# Fitting a helical minibinder to a cytochrome c domain

The site on this cytochrome c domain-containing protein from Planctomycetota mixes oily side chains with charged ones, across both helices and loops. A binder has to cover the leucines, prolines and phenylalanine without stranding the neighbouring lysines and acids away from water or a polar partner.

Target sequence: MSISEGAEIDTKKLFKTHCLPCHGEDGKGTDLGQGLGTPDLTNAEWQKTKPDTRFVEQILNGSEKMFPFKDKLNMEEVQALVAYVRQFAQR

Starting binder, 92 residues: SKEELEKLELLLKSQAKNPKKFVKQYASDFSDEEVDKVAEVFSKLFSLILEGKLDEYKDEIKKAVEENPKLSNAVDMIIWLNDKYAKLKKKQ

Predicted complex (target, then binder):
């Protein structure tokens, strides 16, 4: 049994598994993501317009431009991913 | 809108023509040989979206995911793209 039951979340692995196909390893968007209109996560000005609660909602419910992850990720994982996403704009 | 439909069609055509990058994004631990084989399958899946025929293969797709669960996220994206394309196409 893995030691992942709320003790530690491997956020880098979660991002690679779920977010990287559209957002890319560098957060700038892949060909797939850019074709869907995915925002550049490294844009600090854009990120400043978005509170954490907006990122949480976007990950869970998706949009016309983003696949919804509410059936794949729990709230702890989503909150960890929001913190991970913030790091792209912090360089 | 018509612009959204045209953008999505270009994306789907591009992915059907060269699916290896899509496959590597979802299955980064596959060997190049495994990627090549899977890429042929996903090329067909993207083409089926464009033809409006993906829904005819739902049971085959479900069975293939059961045999290779590492591709489940990639297949979920295919299904999501199909629904998006079908909805945009219907409005035209």

All structures and binding effects here are model predictions, and experiments might show something different.

At the start, binder helices 1 and 2 face the target's P21 and its helical stretch from D31 to L36. Binder helix 5 lies against target L36, the E64–F67 loop segment and K72. Each trial applies its swaps to the current lead, the best design so far. Residues belong to the binder unless identified as the target's.

## Trial 1: Y26→F/D76→S

Y26→F/D76→S scores below the starting design. F26 still meets target P21 and also reaches target L32. On helix 5, S76 touches target F67 but lacks the charge to keep aspartate's salt bridge with target K72, and M77 slips off that phenylalanine. The missing charge pair is a plausible cost, though the missing tyrosine hydroxyl could matter too.

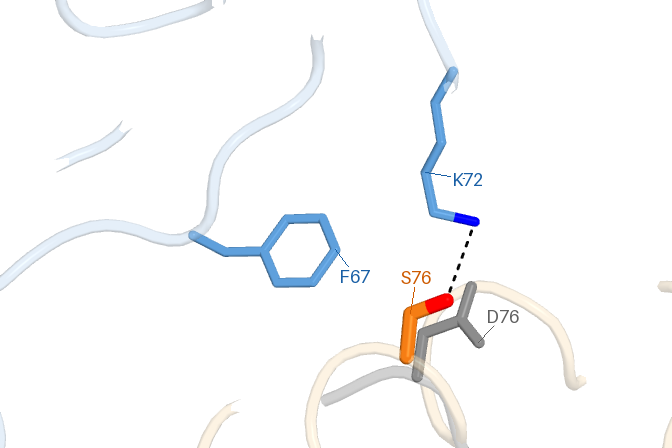
D76→S beside target F67 and K72, with the old side chain gray, the new one orange and target residues blue. Throughout, dashed lines are the polar contacts of just the one model drawn; the text goes by what most predictions agree on, which may be fewer bonds.

## Trial 2: N73→D/W80→F

The predicted effect of N73→D/W80→F is strongly negative. D73 turns a hydrogen bond with target K72 into a salt bridge. W80 spans target L36 and E64–F67, whereas the smaller F80 misses target E64, and packing by L11, D76 and M77 thins. The new charge pair apparently cannot compensate for a looser fit.

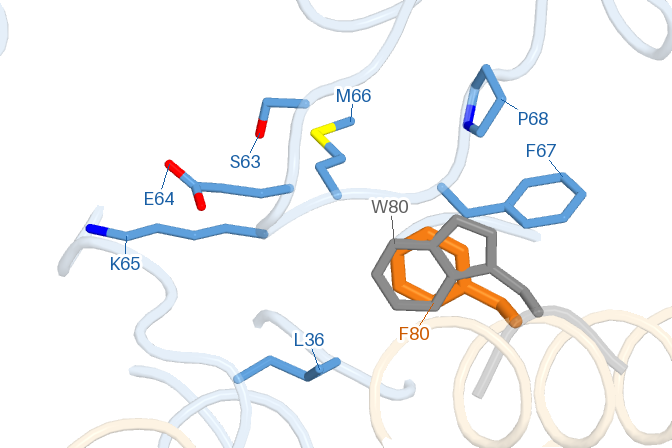
W80→F with target L36 and the S63–P68 segment.

## Trial 3: F22→N/D76→Y

F22→N/D76→Y is expected to hurt badly. F22 on helix 2 covers target L32, but the small, polar N22 finds no lasting partner. Y76 rests against target K72 without a salt bridge, and N73 loses its hydrogen bond to that lysine. Both nonpolar cover and polar pairing suffer, and either could explain the drop.

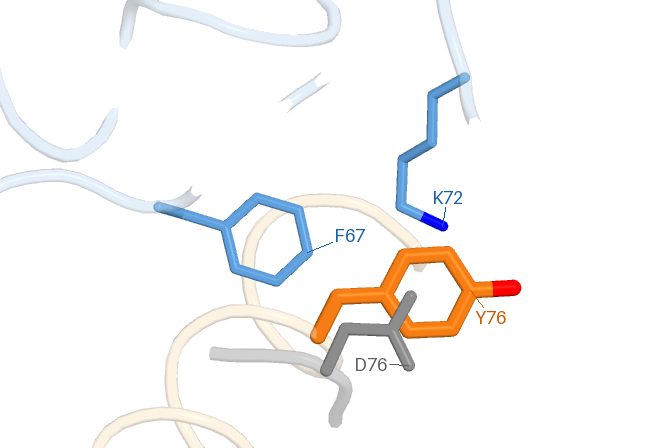
D76→Y near target F67 and K72.

## Trial 4: F22→Y/D76→N

With F22→Y/D76→N, the design scores far below the current lead. No reliable bound arrangement emerges, so the new contacts are unknown. Chemically, the swaps add a hydroxyl to the ring covering target L32 and remove the charge facing target K72, both modest changes on paper.

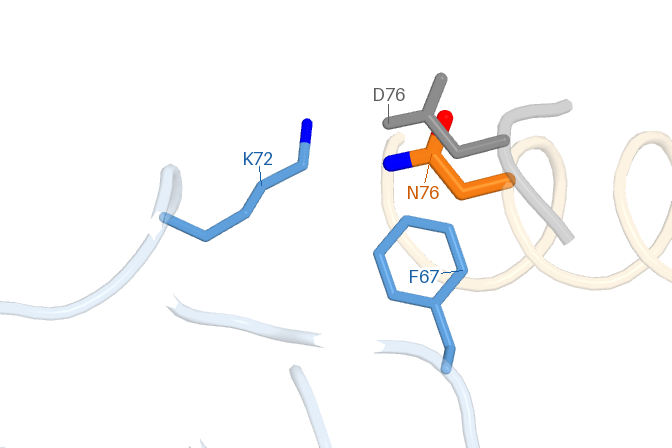
D76→N with target F67 and K72.

## Trial 5: I78→M/W80→V

I78→M/W80→V has a large negative predicted effect. The binder's placement becomes too uncertain to interpret. I78 has no persistent target contact in the current lead, so suspicion falls on replacing the broad W80 ring with a short valine, although M78 might disturb the binder's own fold.

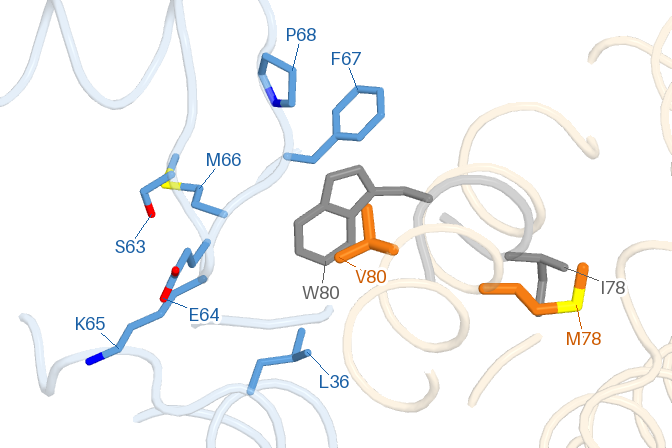
W80→V and I78→M with target L36 and S63–P68.

## Trial 6: L11→E/K84→R

L11→E/K84→R is expected to hurt. L11 on helix 1 lies across target L32, G35 and L36. E11 instead sits by target D31 and L32, hydrogen-bonding to the latter's backbone, while K21 loses its salt bridge to that aspartate. R84 gains a salt bridge with target E64 but leaves target L36. Reduced cover of this leucine may outweigh the polar gains.

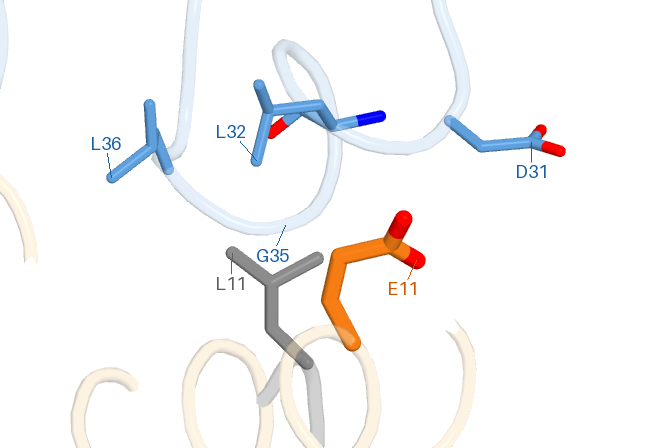
L11→E beside target D31, L32, G35 and L36.

## Trial 7: Q25→L/S28→R

Q25→L/S28→R scores above the starting design and becomes the current lead. L25 keeps glutamine's contact with target P21 and adds target L32, linking these nonpolar side chains. In the following binder loop, S28 only grazes target K16, while R28 lies against it and hydrogen-bonds to its backbone despite their like charges. K7 also settles onto target G35. Either swap, or both, may supply the benefit.

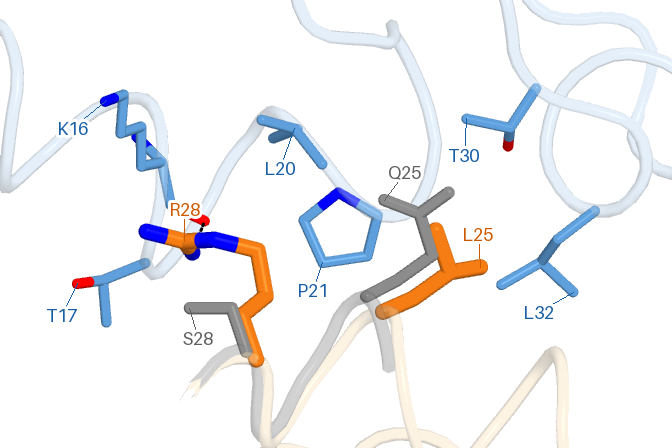
Q25→L and S28→R among target K16, L20, P21 and L32.

## Trial 8: Y26→F/W80→F

The predicted effect of Y26→F/W80→F is sharply negative. F26 adds contact with target L32, but L25 loses it. Of tryptophan's broad footprint, F80 retains only target M66 and F67, and packing by L11 and M77 also recedes. A single ring seems too small to span both the target's helix and its loop fully.

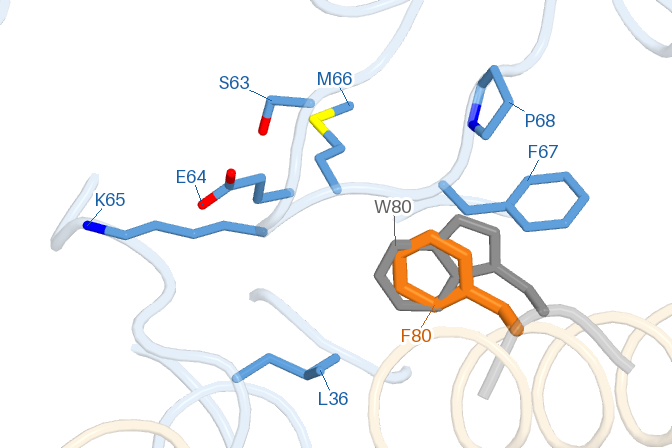
W80→F with target L36 and E64–F67.

## Trial 9: K7→R/L11→F

K7→R/L11→F scores below the current lead. R7 lies along target Q34, G35 and G37 but gives up lysine's hydrogen bond to the target's Q34 backbone. F11 moves toward target D31, keeping target L32 while leaving target G35 and L36. W80 shifts from target E64 and K65 toward target P68, suggesting that extra bulk on helix 1 reseats the binder.

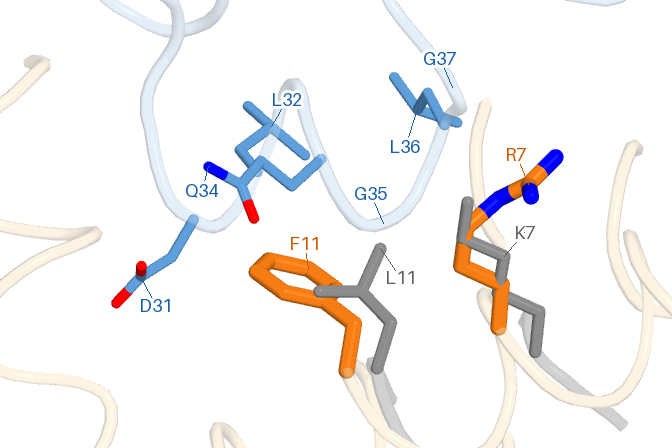
L11→F and K7→R along target D31, L32 and Q34–G37.

## Trial 10: L11→F/N73→D

L11→F/N73→D is expected to hurt considerably. F11 and W80 shift as in trial 9, and L25 again leaves target L32, which ties that rearrangement to the shared swap. D73 forms a salt bridge with target K72. The steeper fall hints that aspartate is less welcome here than asparagine, perhaps because D76 is already nearby.

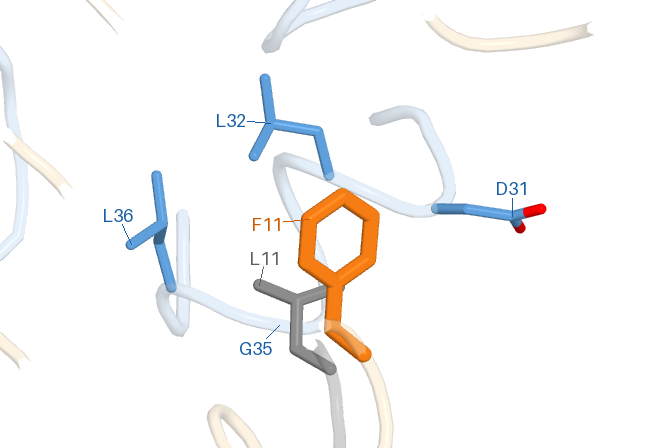
L11→F against target D31, L32, G35 and L36.

## Trial 11: W80→F/K87→R

For W80→F/K87→R, the predicted effect is negative. K87 on helix 5 has no regular target partner, whereas R87 forms a salt bridge with target E64. F80 touches target M66, F67 and P68 but abandons target L36, E64 and K65. The added charge pair may soften the loss of packing without making up for it.

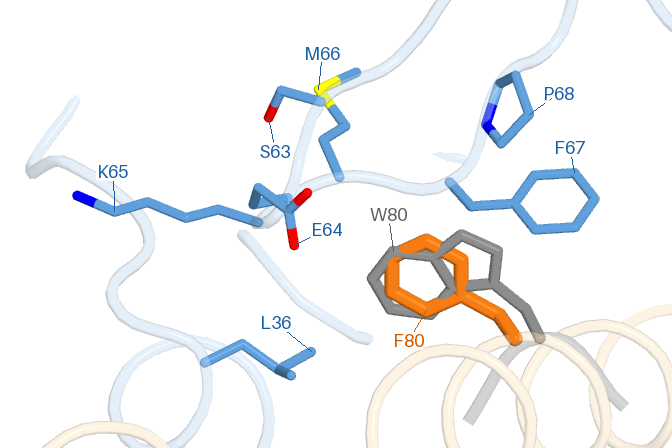
W80→F beside target L36 and S63–P68.

## Trial 12: Y26→F/V35→I

Y26→F/V35→I scores below the current lead. F26 meets target P21 just as tyrosine does, and position 35 on helix 3 stays clear of the target with either side chain. K7 and L11 both lose target G35, but the swapped residues' own contacts do not explain the result.

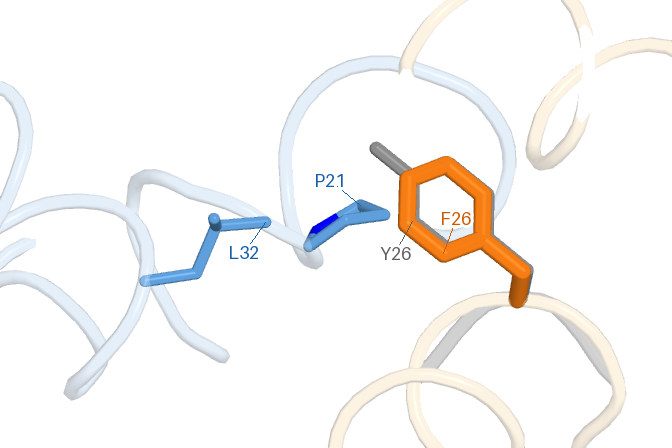
Y26→F near target P21 and L32.

## Trial 13: L11→R/F22→I

A large negative effect is predicted for L11→R/F22→I. R11 hydrogen-bonds to the target's D31 backbone and keeps target G35, but leaves target L32 and L36. I22 still touches target L32, while L25 no longer does. Thinner nonpolar cover of the target's leucines is a likely cause.

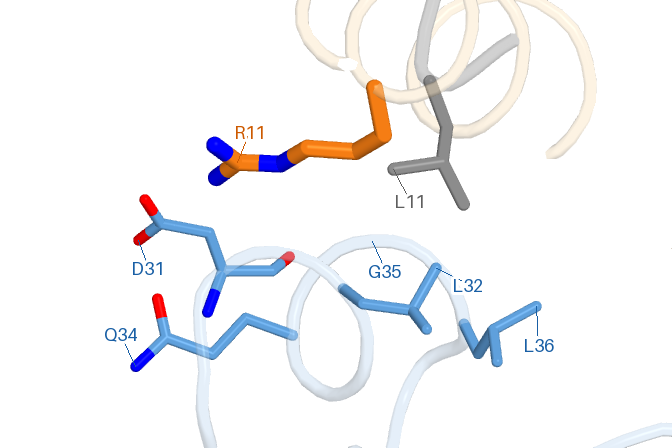
L11→R with target D31, L32, G35 and L36.

## Trial 14: Y26→F/N73→A

Y26→F/N73→A scores far below the current lead. F26 touches target P21 and L32, while A73 cannot make asparagine's hydrogen bond to target K72. Because Y26→F also appears in milder setbacks, the lost hydrogen bond is a reasonable suspect, though untested alone.

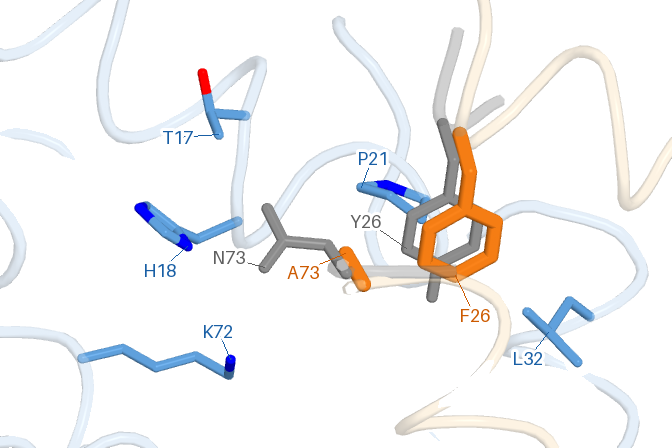
Y26→F and N73→A with target P21, L32 and K72.

## Trial 15: L8→S/F22→D

L8→S/F22→D is expected to hurt severely. The complex cannot be modelled with confidence. In the current lead, L8 only brushes target L36, while F22 covers target L32. An aspartate there would probably suit neither that leucine nor the adjacent target D31, and losing both hydrophobic side chains might also weaken the binder's fold.

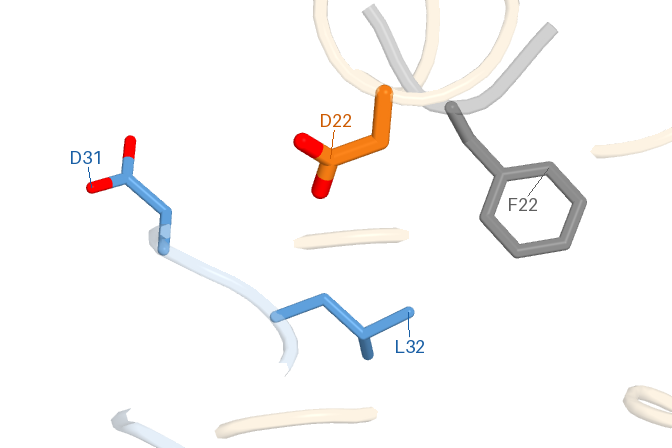
F22→D near target D31 and L32.

## Trial 16: L25→V/L81→F

The predicted effect of L25→V/L81→F is heavily negative, and the binding geometry is unresolved. Valine may be too short to link target P21 and L32 as L25 does, while phenylalanine may crowd target L36 where L81 fits. Keeping a position hydrophobic is evidently no guarantee.

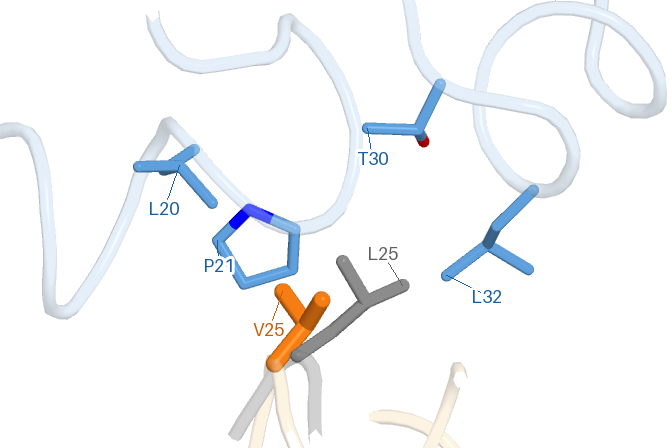
L25→V, laid onto the earlier design's pose, with target L20, P21, T30 and L32.

## Trial 17: A27→N/K87→R

A27→N/K87→R is expected to help, and this design becomes the current lead. R87 again forms a salt bridge with target E64, this time with W80 intact, and the like-charged E4 is no longer close to that glutamate. Loop position 27 makes no sustained target contact before or after, though its neighbour R28 now rests on target L20. Better charge matching is a plausible explanation, but N27 could contribute by shaping the loop.

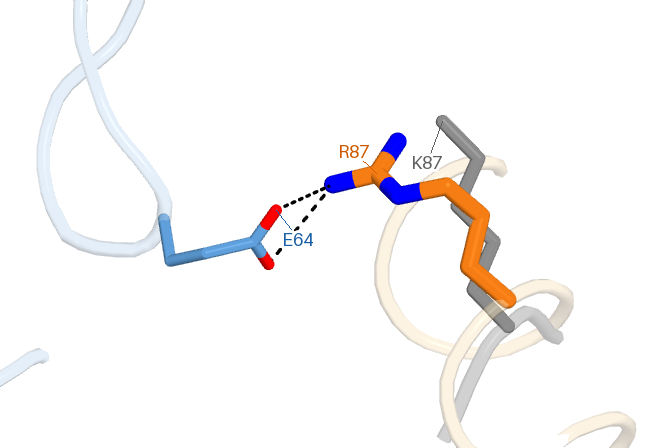
K87→R beside target E64.

## Trial 18: M77→Q/W80→F

M77→Q/W80→F scores far below the current lead. Methionine sits against target F67, whereas the more polar Q77 only skims it and target L36. F80 retains target K65–F67 but loses target L36 and E64. Farther away, L25 and R28 leave their leucine partners, suggesting that the looser fit spreads beyond helix 5.

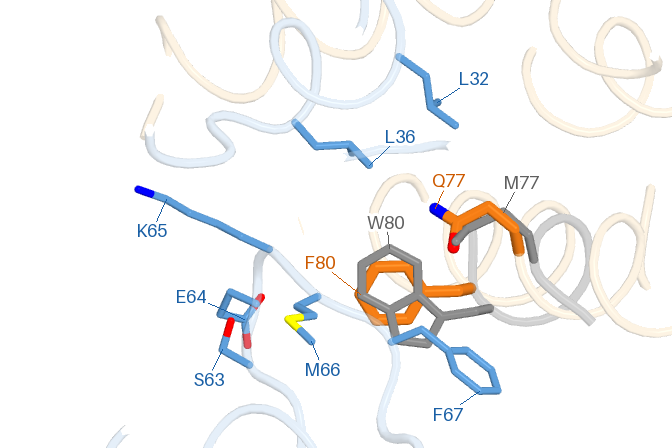
W80→F and M77→Q with target L36 and E64–F67.

## Trial 19: L11→F/N73→D

Applied to the current lead, L11→F/N73→D again has a strongly negative predicted effect. F11 trades target G35 and L36 for target D31, and D73 pairs with target K72. L81 gains target L32, but L25 loses it and R28 leaves target L20. The swaps carried forward from trial 17 do not rescue this combination.

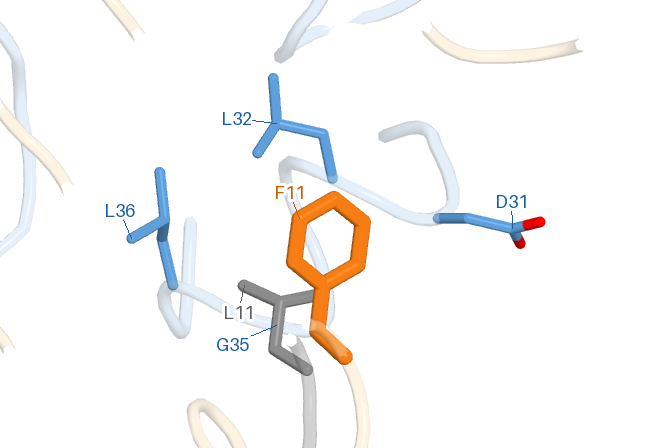
L11→F near target D31, L32, G35 and L36.

## The resulting design

The best design overall comes from trial 17 and carries Q25→L/A27→N/S28→R/K87→R. It scores far above the start, and its interface is predicted with confidence.

Final sequence: SKEELEKLELLLKSQAKNPKKFVKLYNRDFSDEEVDKVAEVFSKLFSLILEGKLDEYKDEIKKAVEENPKLSNAVDMIIWLNDKYARLKKKQ

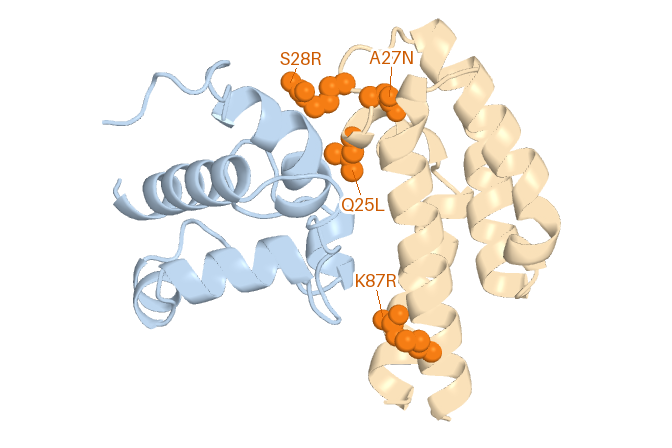
The whole final complex, with the target pale blue, the binder pale orange and side chains that differ from the start shown as orange spheres.

## What this target wants

Every trial pairs two swaps, so preferences at single positions are inferences. The predictions favor closely fitted nonpolar cover: L11 across target L32, G35 and L36, F22 on target L32, L25 linking target P21 and L32, and Y26 on target P21. On helix 5, they favor tryptophan at 80 to span target L36 and E64–F67, supported by M77 on target F67 and L81 on target L36.

Around this packing, they favor neutral, hydrogen-bonding N73 and acidic D76 at target K72, basic K84 and R87 at target E64, and K21 opposite target D31. The long R28 side chain reaches target L20 and is tolerated near target K16.

The changes to avoid, by these predictions, are shrinking W80, putting charge or an aromatic ring at 11, making 22 more polar, removing the charge at 76, and replacing N73 or Y26 as tried here. New salt bridges accompany a predicted gain only when the nonpolar packing stays intact.